Client: The target is a glycosyl transferase from Gammaproteobacteria: MKIFTTVGTTSFDLLIKSVDEFAATNKDNDFIFQIANGQFHPRNGCYFRFENDIVHYYEWADVVITHAGAGTIYKLLEQRKKVIIVPNLVRIDKHQRDIAQYMCDHHYSLVLWDLSSLSSIMKDIEKFSPAVYKKTPFFRSDEIVNFINNIR

The starting antibody Fv, numbered sequentially along each chain: VH: QVQLVQSGAEVKKPGASVKVSCKASGYTDTNYRDNWVRQATGQGLEWMGGMNPETGNPGYAQKFQGRVTMTTNTAISTAYMELSSLRSEDTAVYYCVRISKDLGSDNPDPTVYPWGQGTLVTVSS VL: QSVLTQPPSASGTPGQRVTISCSGSSSKNFLFFVSWYQQLPGTAPKLLIYSNTRRSSGVPDRFSGSKSGTSASLAIGGLQSEDEADYYCAALDFTGKFRLVFGGGTRLTVL

Here is the predicted structure of the unmutated complex.
Amino acid sequence: MKIFTTVGTTSFDLLIKSVDEFAATNKDNDFIFQIANGQFHPRNGCYFRFENDIVHYYEWADVVITHAGAGTIYKLLEQRKKVIIVPNLVRIDKHQRDIAQYMCDHHYSLVLWDLSSLSSIMKDIEKFSPAVYKKTPFFRSDEIVNFINNIR
Amino acid sequence: QVQLVQSGAEVKKPGASVKVSCKASGYTDTNYRDNWVRQATGQGLEWMGGMNPETGNPGYAQKFQGRVTMTTNTAISTAYMELSSLRSEDTAVYYCVRISKDLGSDNPDPTVYPWGQGTLVTVSS
Amino acid sequence: QSVLTQPPSASGTPGQRVTISCSGSSSKNFLFFVSWYQQLPGTAPKLLIYSNTRRSSGVPDRFSGSKSGTSASLAIGGLQSEDEADYYCAALDFTGKFRLVFGGGTRLTVL
Repeated sequence: MKIFTTVGTTSFDLLIKSVDEFAATNKDNDFIFQIANGQFHPRNGCYFRFENDIVHYYEWADVVITHAGAGTIYKLLEQRKKVIIVPNLVRIDKHQRDIAQYMCDHHYSLVLWDLSSLSSIMKDIEKFSPAVYKKTPFFRSDEIVNFINNIR
Repeated sequence: QVQLVQSGAEVKKPGASVKVSCKASGYTDTNYRDNWVRQATGQGLEWMGGMNPETGNPGYAQKFQGRVTMTTNTAISTAYMELSSLRSEDTAVYYCVRISKDLGSDNPDPTVYPWGQGTLVTVSS
Repeated sequence: QSVLTQPPSASGTPGQRVTISCSGSSSKNFLFFVSWYQQLPGTAPKLLIYSNTRRSSGVPDRFSGSKSGTSASLAIGGLQSEDEADYYCAALDFTGKFRLVFGGGTRLTVL
């Protein structure tokens, strides 16, 4: 599988390190990382910090690993991309947790609640068939409205 | 600035093996992949394979699978390419090339895609 | 396996602008980080352009690179007689085990 791990613009070195350790023992996969200002440099894949045109990495990837709350998640779900959502494990935000739980409950994505489960979820994602993402009729935040407008 | 210095020219008989070395000098780390490229006289550039010195993982072009071995001794900053069962069509200049794992645009030019000077390998009876 | 296609030859007169194309063989192949090399007769290849558009140190501003989709171009403005050389594109290909793929080369003649 081709695996793109992105932290967006805010570093998350613990995630990058966990995925890099998985990559060390799963050499049949290809890994690219967006690390932002992170200090950990992956050894088992290529990496970059910031990119204006990230669409190429989404198109390259079979699986995207990303933290919750990113506008990226909505764009990837519209494309039916296989996504593993990683909630912010350092700062627990009930809104981010609720978003991740919603995506998991509706079978849009898998969620990595604990980094120790990475190997297990990587097996699950291989067979995962994401449901078609449907627009909610619910009142929308500016982020949700912007995401929907940008995917058309 | 990284400089790649390769071992000297070699003359080999068909069926023999050759091992070309590529030593890095200057600032060095392991944040790169070593690549090997060859060029026969009057021909284009041909990728042979690459090696990640941090992990020890090689990747070979299908044409060379089973005949090529790429290794690294990180203690002396030296990459090696060994080609076995030599034929006359293996006569070429062999180059080592480093490619950074950091895909970012911030890398200085001398550390992005440095090439060795080349090693002429001649295979003749 | 990915293939990069270049015209086998190109020509121009001094002062002209010449463009050399490089294209991928498949719409599903995303070629990352195109580079361009100049090779003078009897010498090793010299890096001109890396990361699609960035000039290597010491390369004149008249050399420029661009990329669009599965195609890339090297432009040489203000053509000079010393620009007569072979030019190769290369790309990083992540289809499979990460590969460096070369085009077949373009022989530039300065008339």

Consultant: All structures and binding effects here are computed, and would need confirming by experiment.

Client: What does VH Glu54Asp/VL Phe94Asp do? Glu54 forms a salt bridge with target Arg43, and Phe94 packs against target Ile32, Cys46 and Trp60.

Consultant: Predicted binding is about the same, so the starting design remains the current lead. Asp54 keeps the salt bridge but loses a backbone hydrogen bond. Asp94 trades hydrophobic packing for a backbone hydrogen bond to target Lys2. New packing by VH Lys101 and VL Phe98 may compensate.

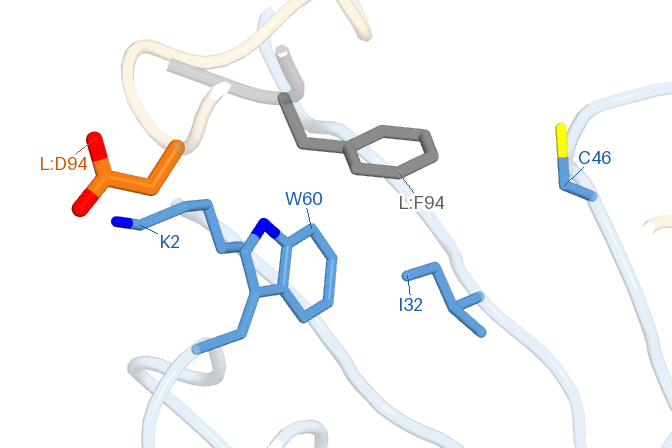
VL Phe94Asp near target Lys2, Ile32, Cys46 and Trp60, with the old side chain gray, the new one orange and target residues blue. Each close-up shows one of several predicted models, with close polar atoms joined by dashes; the text goes by what most predictions agree on, which may be fewer bonds.

Client: And VL Gly96Lys? This CDR-L3 glycine only grazes target Asp30.

Consultant: The variant is far less likely to bind, by the model, and has no reliable pose. Despite the nearby negative charge, a long lysine may not fit this loop.

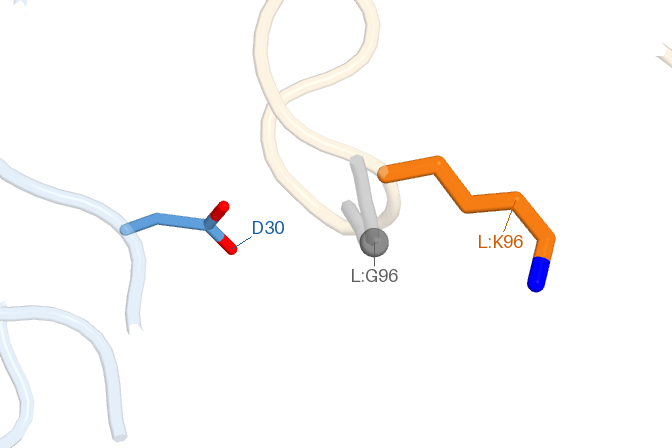
VL Gly96Lys near target Asp30, laid onto the earlier pose.

Client: What about VH Thr55Val/Asp102Ser? Thr55 brushes target Arg43 and Asn44, while Asp102 lies against target Tyr47.

Consultant: It comes out behind in the prediction. Val55 packs against target Lys27 and Ser102 still meets Tyr47, but VL Phe32 loses target Trp60. Either change could be responsible.

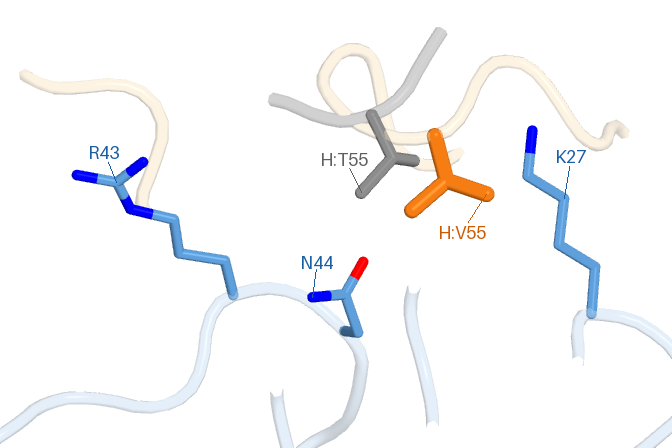
VH Thr55Val with target Lys27, Arg43 and Asn44.

Client: In VH Lys101Leu/VL Lys97Asn, Lys101 starts out paired backbone to backbone with target Tyr47, and Lys97 salt-bridged to target Asp28. What happens?

Consultant: The modelled interaction gets much weaker, with no dependable pose. Asparagine cannot make that salt bridge, though the change in CDR-H3 may matter as much.

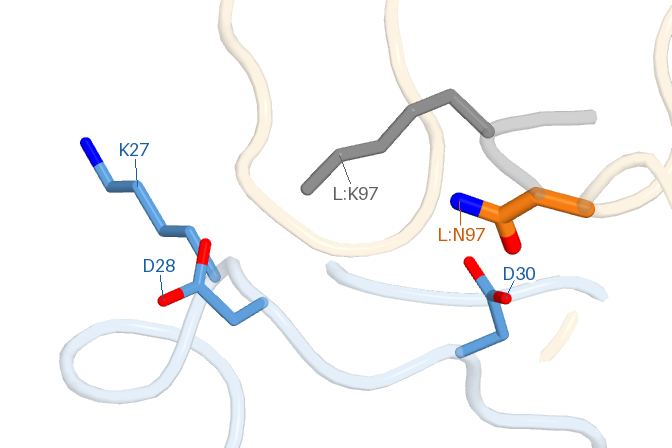
VL Lys97Asn near target Lys27, Asp28 and Asp30, laid onto the earlier pose.

Client: How does VH Asp102Ser/Gly104Lys fare? Asp102 rests on target Tyr47, and Gly104 lightly touches Tyr47 and Phe48.

Consultant: It falls far behind in the prediction, and its placement is uncertain. Removing an acid and adding a base near target Arg49 plausibly creates repulsion.

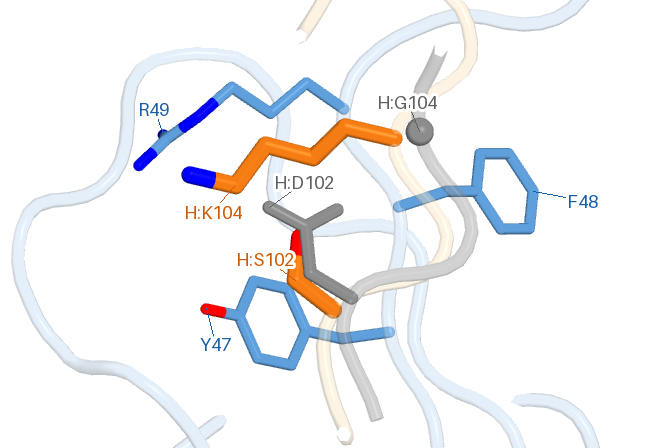
VH Asp102Ser/Gly104Lys near target Tyr47, Phe48 and Arg49.

Client: And VH Asn31Met? That CDR-H1 asparagine hydrogen-bonds to target Tyr47.

Consultant: This is predicted to weaken binding. Met31 finds no lasting contact, and new CDR-L3 contacts with target Trp60 and Ile32 don't make up for it. The position probably suits a polar side chain that can hydrogen-bond.

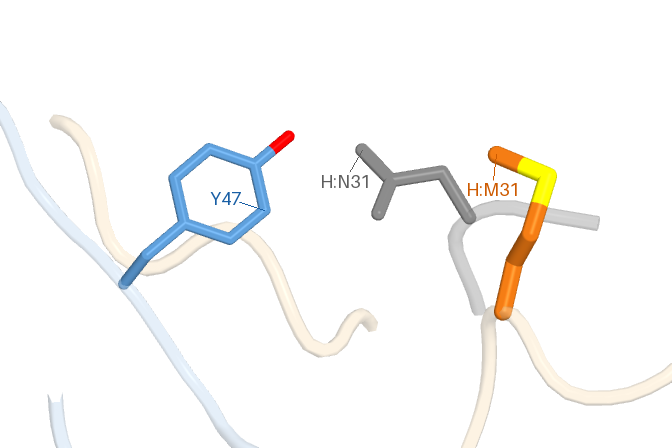
VH Asn31Met beside target Tyr47.

Client: What about VH Lys101Ile alone, at the backbone pairing with target Tyr47?

Consultant: By the model, it is much less likely to bind, and no clear pose emerges. A backbone bond doesn't itself require lysine, so that contact is an incomplete explanation. The loop may need lysine's flexibility or charge.

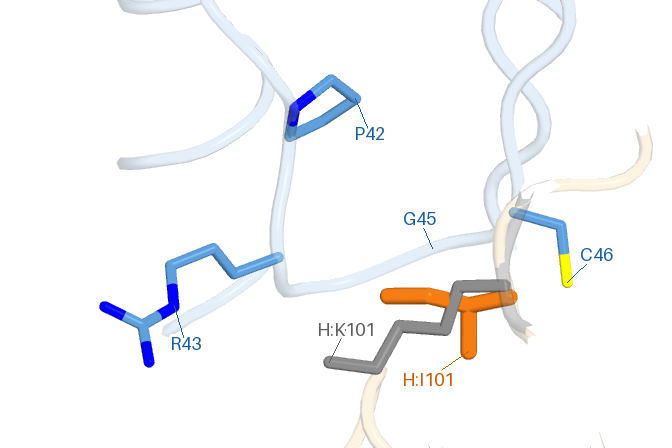
VH Lys101Ile near target Pro42, Arg43, Gly45 and Cys46.

Client: Take VH Leu103Pro/Gly104Leu. Leu103 packs against target Cys46 and pairs with the Tyr47 backbone, while Gly104 skims Tyr47 and Phe48.

Consultant: Predicted binding weakens sharply, leaving no trustworthy pose. Proline lacks a backbone NH and fits strand pairing poorly, a likely cause, although Leu104 may contribute.

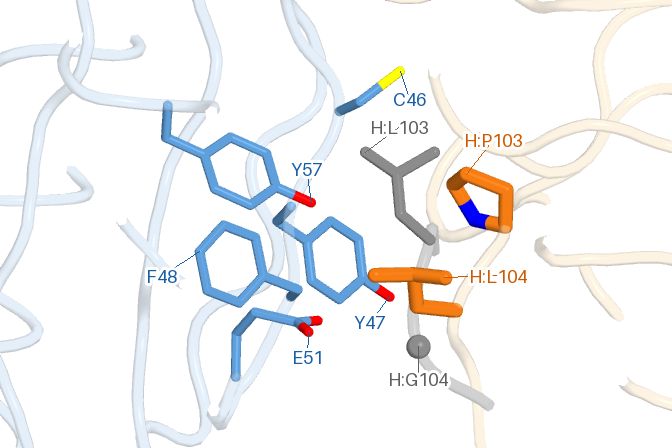
VH Leu103Pro/Gly104Leu near target Cys46, Tyr47 and Phe48, laid onto the earlier pose.

Client: And VH Leu103Asn/VL Phe94Ile? Both original residues touch target Cys46, and Phe94 also reaches Ile32 and Trp60.

Consultant: The modelled interaction gets weaker, and the pose is uncertain. Polar asparagine may suit this hydrophobic patch poorly, but its effect can't be separated from isoleucine's.

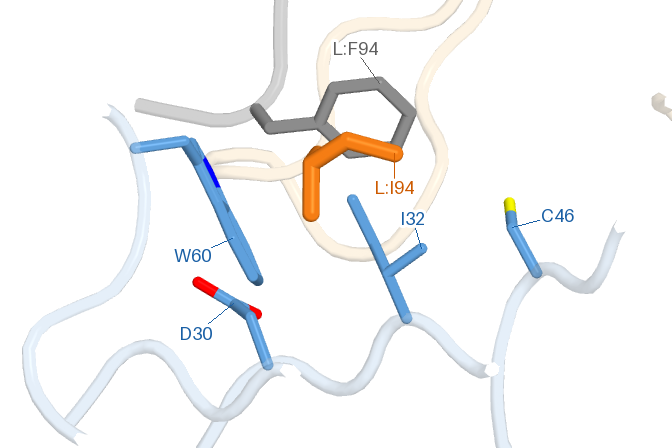
VL Phe94Ile near target Asp30, Ile32, Cys46 and Trp60.

Client: What about VH Leu103Lys/VL Phe94Arg, at the same two residues over target Cys46?

Consultant: That comes out far behind in the prediction, without a settled pose. Burying positive charges there is probably costly. Since the variant with Asp94 holds level, losing the phenylalanine ring is unlikely to be the whole reason.

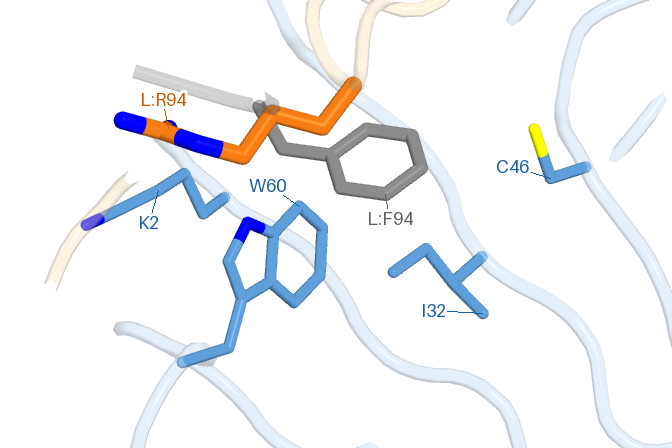
VL Phe94Arg near target Lys2, Ile32, Cys46 and Trp60.

Client: How about VH Glu54Gln/Lys101Trp? Glu54 has its salt bridge to target Arg43, and Lys101 its backbone bond to target Tyr47.

Consultant: The pair is predicted to weaken binding greatly, and cannot be placed reliably. Glutamine gives up the charge pairing, and tryptophan may crowd CDR-H3.

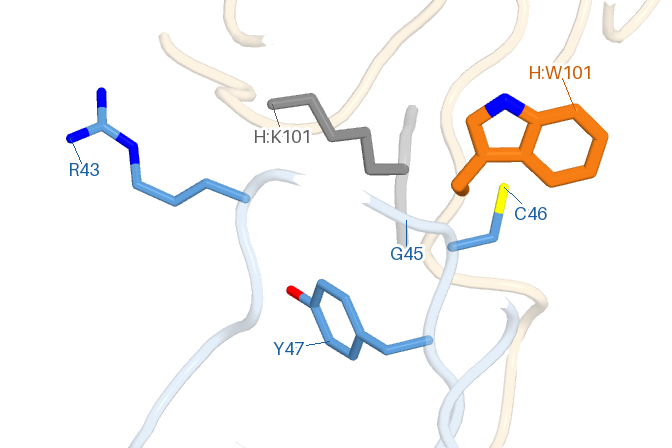
VH Lys101Trp near target Arg43, Gly45, Cys46 and Tyr47.

Client: And VH Arg33Ser/Lys101Ile? Arg33 has no consistent target contact, while Lys101 pairs with target Tyr47.

Consultant: It is far less likely to bind, by the model, and lacks a credible pose. Lys101Ile does that alone, so all we learn about Ser33 is that it offers no rescue.

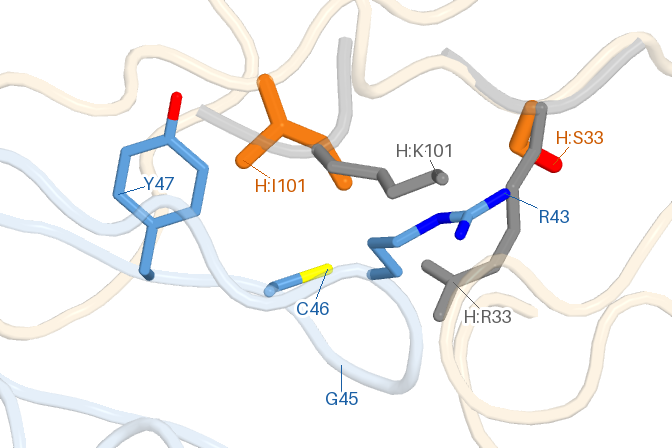
VH Arg33Ser/Lys101Ile near target Arg43, Gly45, Cys46 and Tyr47, laid onto the earlier pose.

Client: What does VH Thr55Glu/VL Leu31Ile do? Thr55 grazes target Arg43 and Asn44, and Leu31 makes no regular contact.

Consultant: The modelled interaction gets stronger, making this the current lead. Glu55 packs against target Lys27, and Ile31 makes a backbone hydrogen bond to target His56. VH Asn31 moves from target Tyr47 to Pro42 and Arg43. Valine also reaches Lys27 in a variant that falls behind, so glutamate's charge may matter, though neither change is isolated.

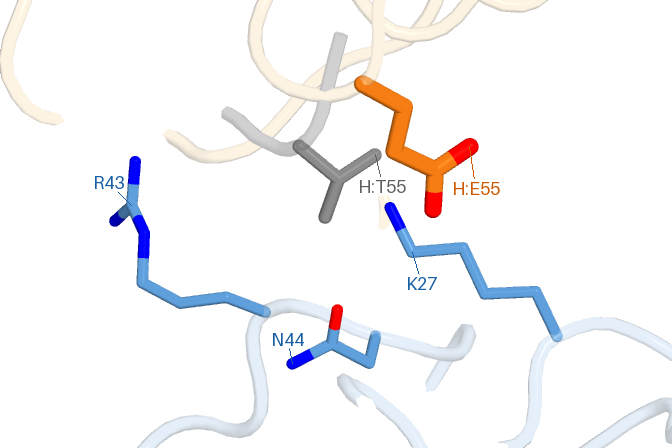
VH Thr55Glu with target Lys27, Arg43 and Asn44.

Client: Building on that, what about VH Gly104Asp/VL Gly96Ser? Gly104 hardly touches target Tyr47 and Phe48, and Gly96 now has a backbone hydrogen bond to target Asp30.

Consultant: It comes out ahead in the prediction and becomes the current lead. Asp104 packs against target Phe48 and Arg49, forms a salt bridge with Arg49, and hydrogen-bonds to the backbone of Arg49 and Phe50. Ser96 loses the Asp30 bond, and VL Ile31 its His56 bond. The aspartate is the likelier contributor, offering a charge match that lysine and leucine cannot, but it isn't tested alone.

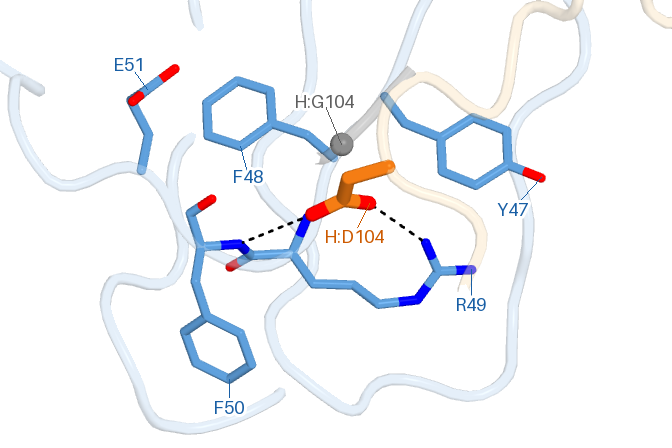
VH Gly104Asp with target Tyr47, Phe48, Arg49 and Phe50.

Client: And VL Phe33Ile/Asn52Lys? Phe33 packs against target Phe48, and Asn52 just reaches target Glu51.

Consultant: Predicted binding gets weaker, so the current lead stays. Lys52 gains a salt bridge to Glu51, but Ile33 loses Phe48, and VH Asp104 loses its bond to target Phe50. The new charge pair apparently can't repay those losses.

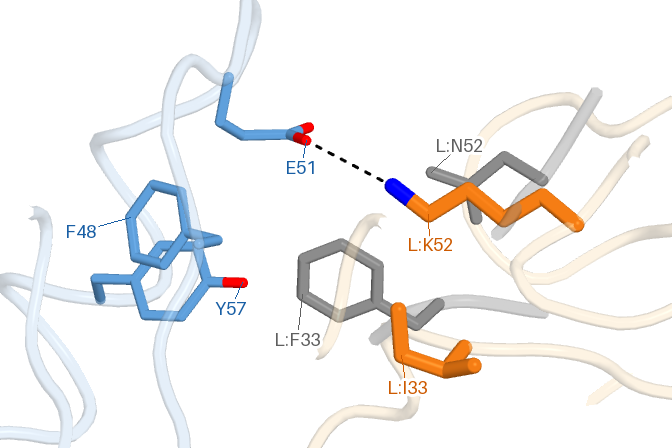
VL Phe33Ile/Asn52Lys near target Phe48, Glu51 and Tyr57.

Client: What about VL Phe32Pro? This CDR-L1 phenylalanine lies against target His56 and Tyr57.

Consultant: The change is predicted to strengthen binding, and is carried forward. Pro32 only brushes target Glu51 and Tyr57, but VL Phe30 and Phe94 now pack against Tyr57. Proline may stiffen the loop or make room for those rings.

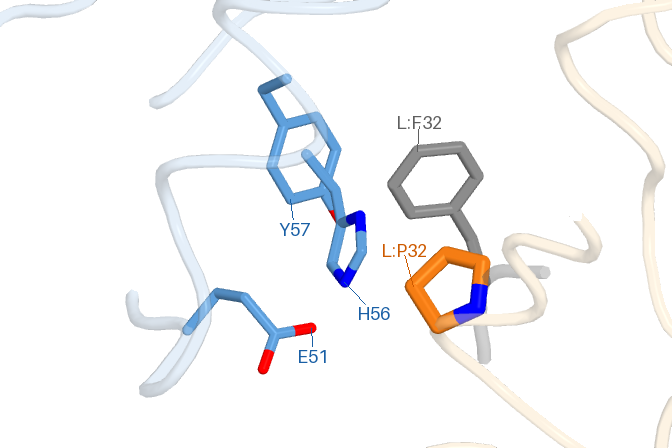
VL Phe32Pro near target Glu51, His56 and Tyr57.

Client: Which design is best overall?

Consultant: That one, combining VH Thr55Glu/Gly104Asp with VL Leu31Ile/Phe32Pro/Gly96Ser. It comes out far ahead of the start in the prediction, with a confidently modelled interface.

Its sequence is: VH: QVQLVQSGAEVKKPGASVKVSCKASGYTDTNYRDNWVRQATGQGLEWMGGMNPEEGNPGYAQKFQGRVTMTTNTAISTAYMELSSLRSEDTAVYYCVRISKDLDSDNPDPTVYPWGQGTLVTVSS VL: QSVLTQPPSASGTPGQRVTISCSGSSSKNFIPFVSWYQQLPGTAPKLLIYSNTRRSSGVPDRFSGSKSGTSASLAIGGLQSEDEADYYCAALDFTSKFRLVFGGGTRLTVL

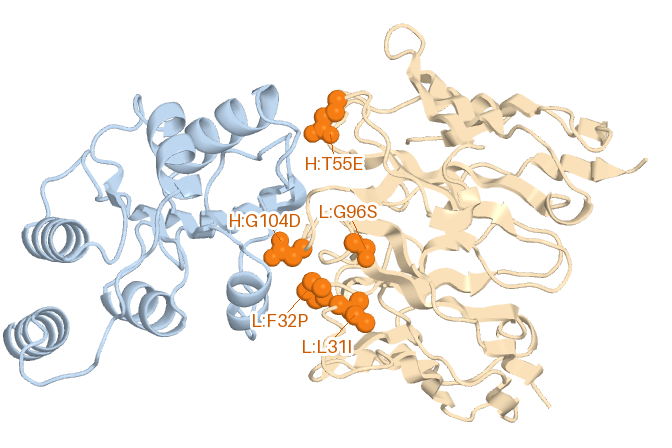
The final complex, with the target pale blue, the binder pale orange and side chains that differ from the start as orange spheres.

Client: So what does this target want from a binder?

Consultant: The predictions favor a CDR-H3 paired with the target's strand at Tyr47 through the backbones of VH Lys101 and Leu103. Lysine appears to suit 101, where it also packs against target Arg43, Gly45 and Tyr47, and leucine suits 103, covering target Cys46 to Phe48.

Around that core, they favor acids facing the target's basic residues: VH Asp102 and Asp104 at Arg49, VH Asp29 and Glu54 at Arg43, and VH Glu55 beside Lys27. Polar VH Asn31 bonds to the target's Pro42 backbone.

VL supplies aromatic packing: Phe30 on target His56 and Tyr57, Phe33 on Phe48, Phe94 on Ile32, Tyr57 and Trp60, and Phe98 on Asp30 and Ile32. Position 94 shows some tolerance, and proline is favored over phenylalanine at 32.

The clearest things to avoid, by the model, are VH Lys101Ile, VH Asn31Met and VL Gly96Lys. Paired changes also argue, less directly, against other hydrophobic residues at VH 101, proline or polar residues at VH 103, lysine or leucine at VH 104, and giving up VL Phe33 for a nearby salt bridge.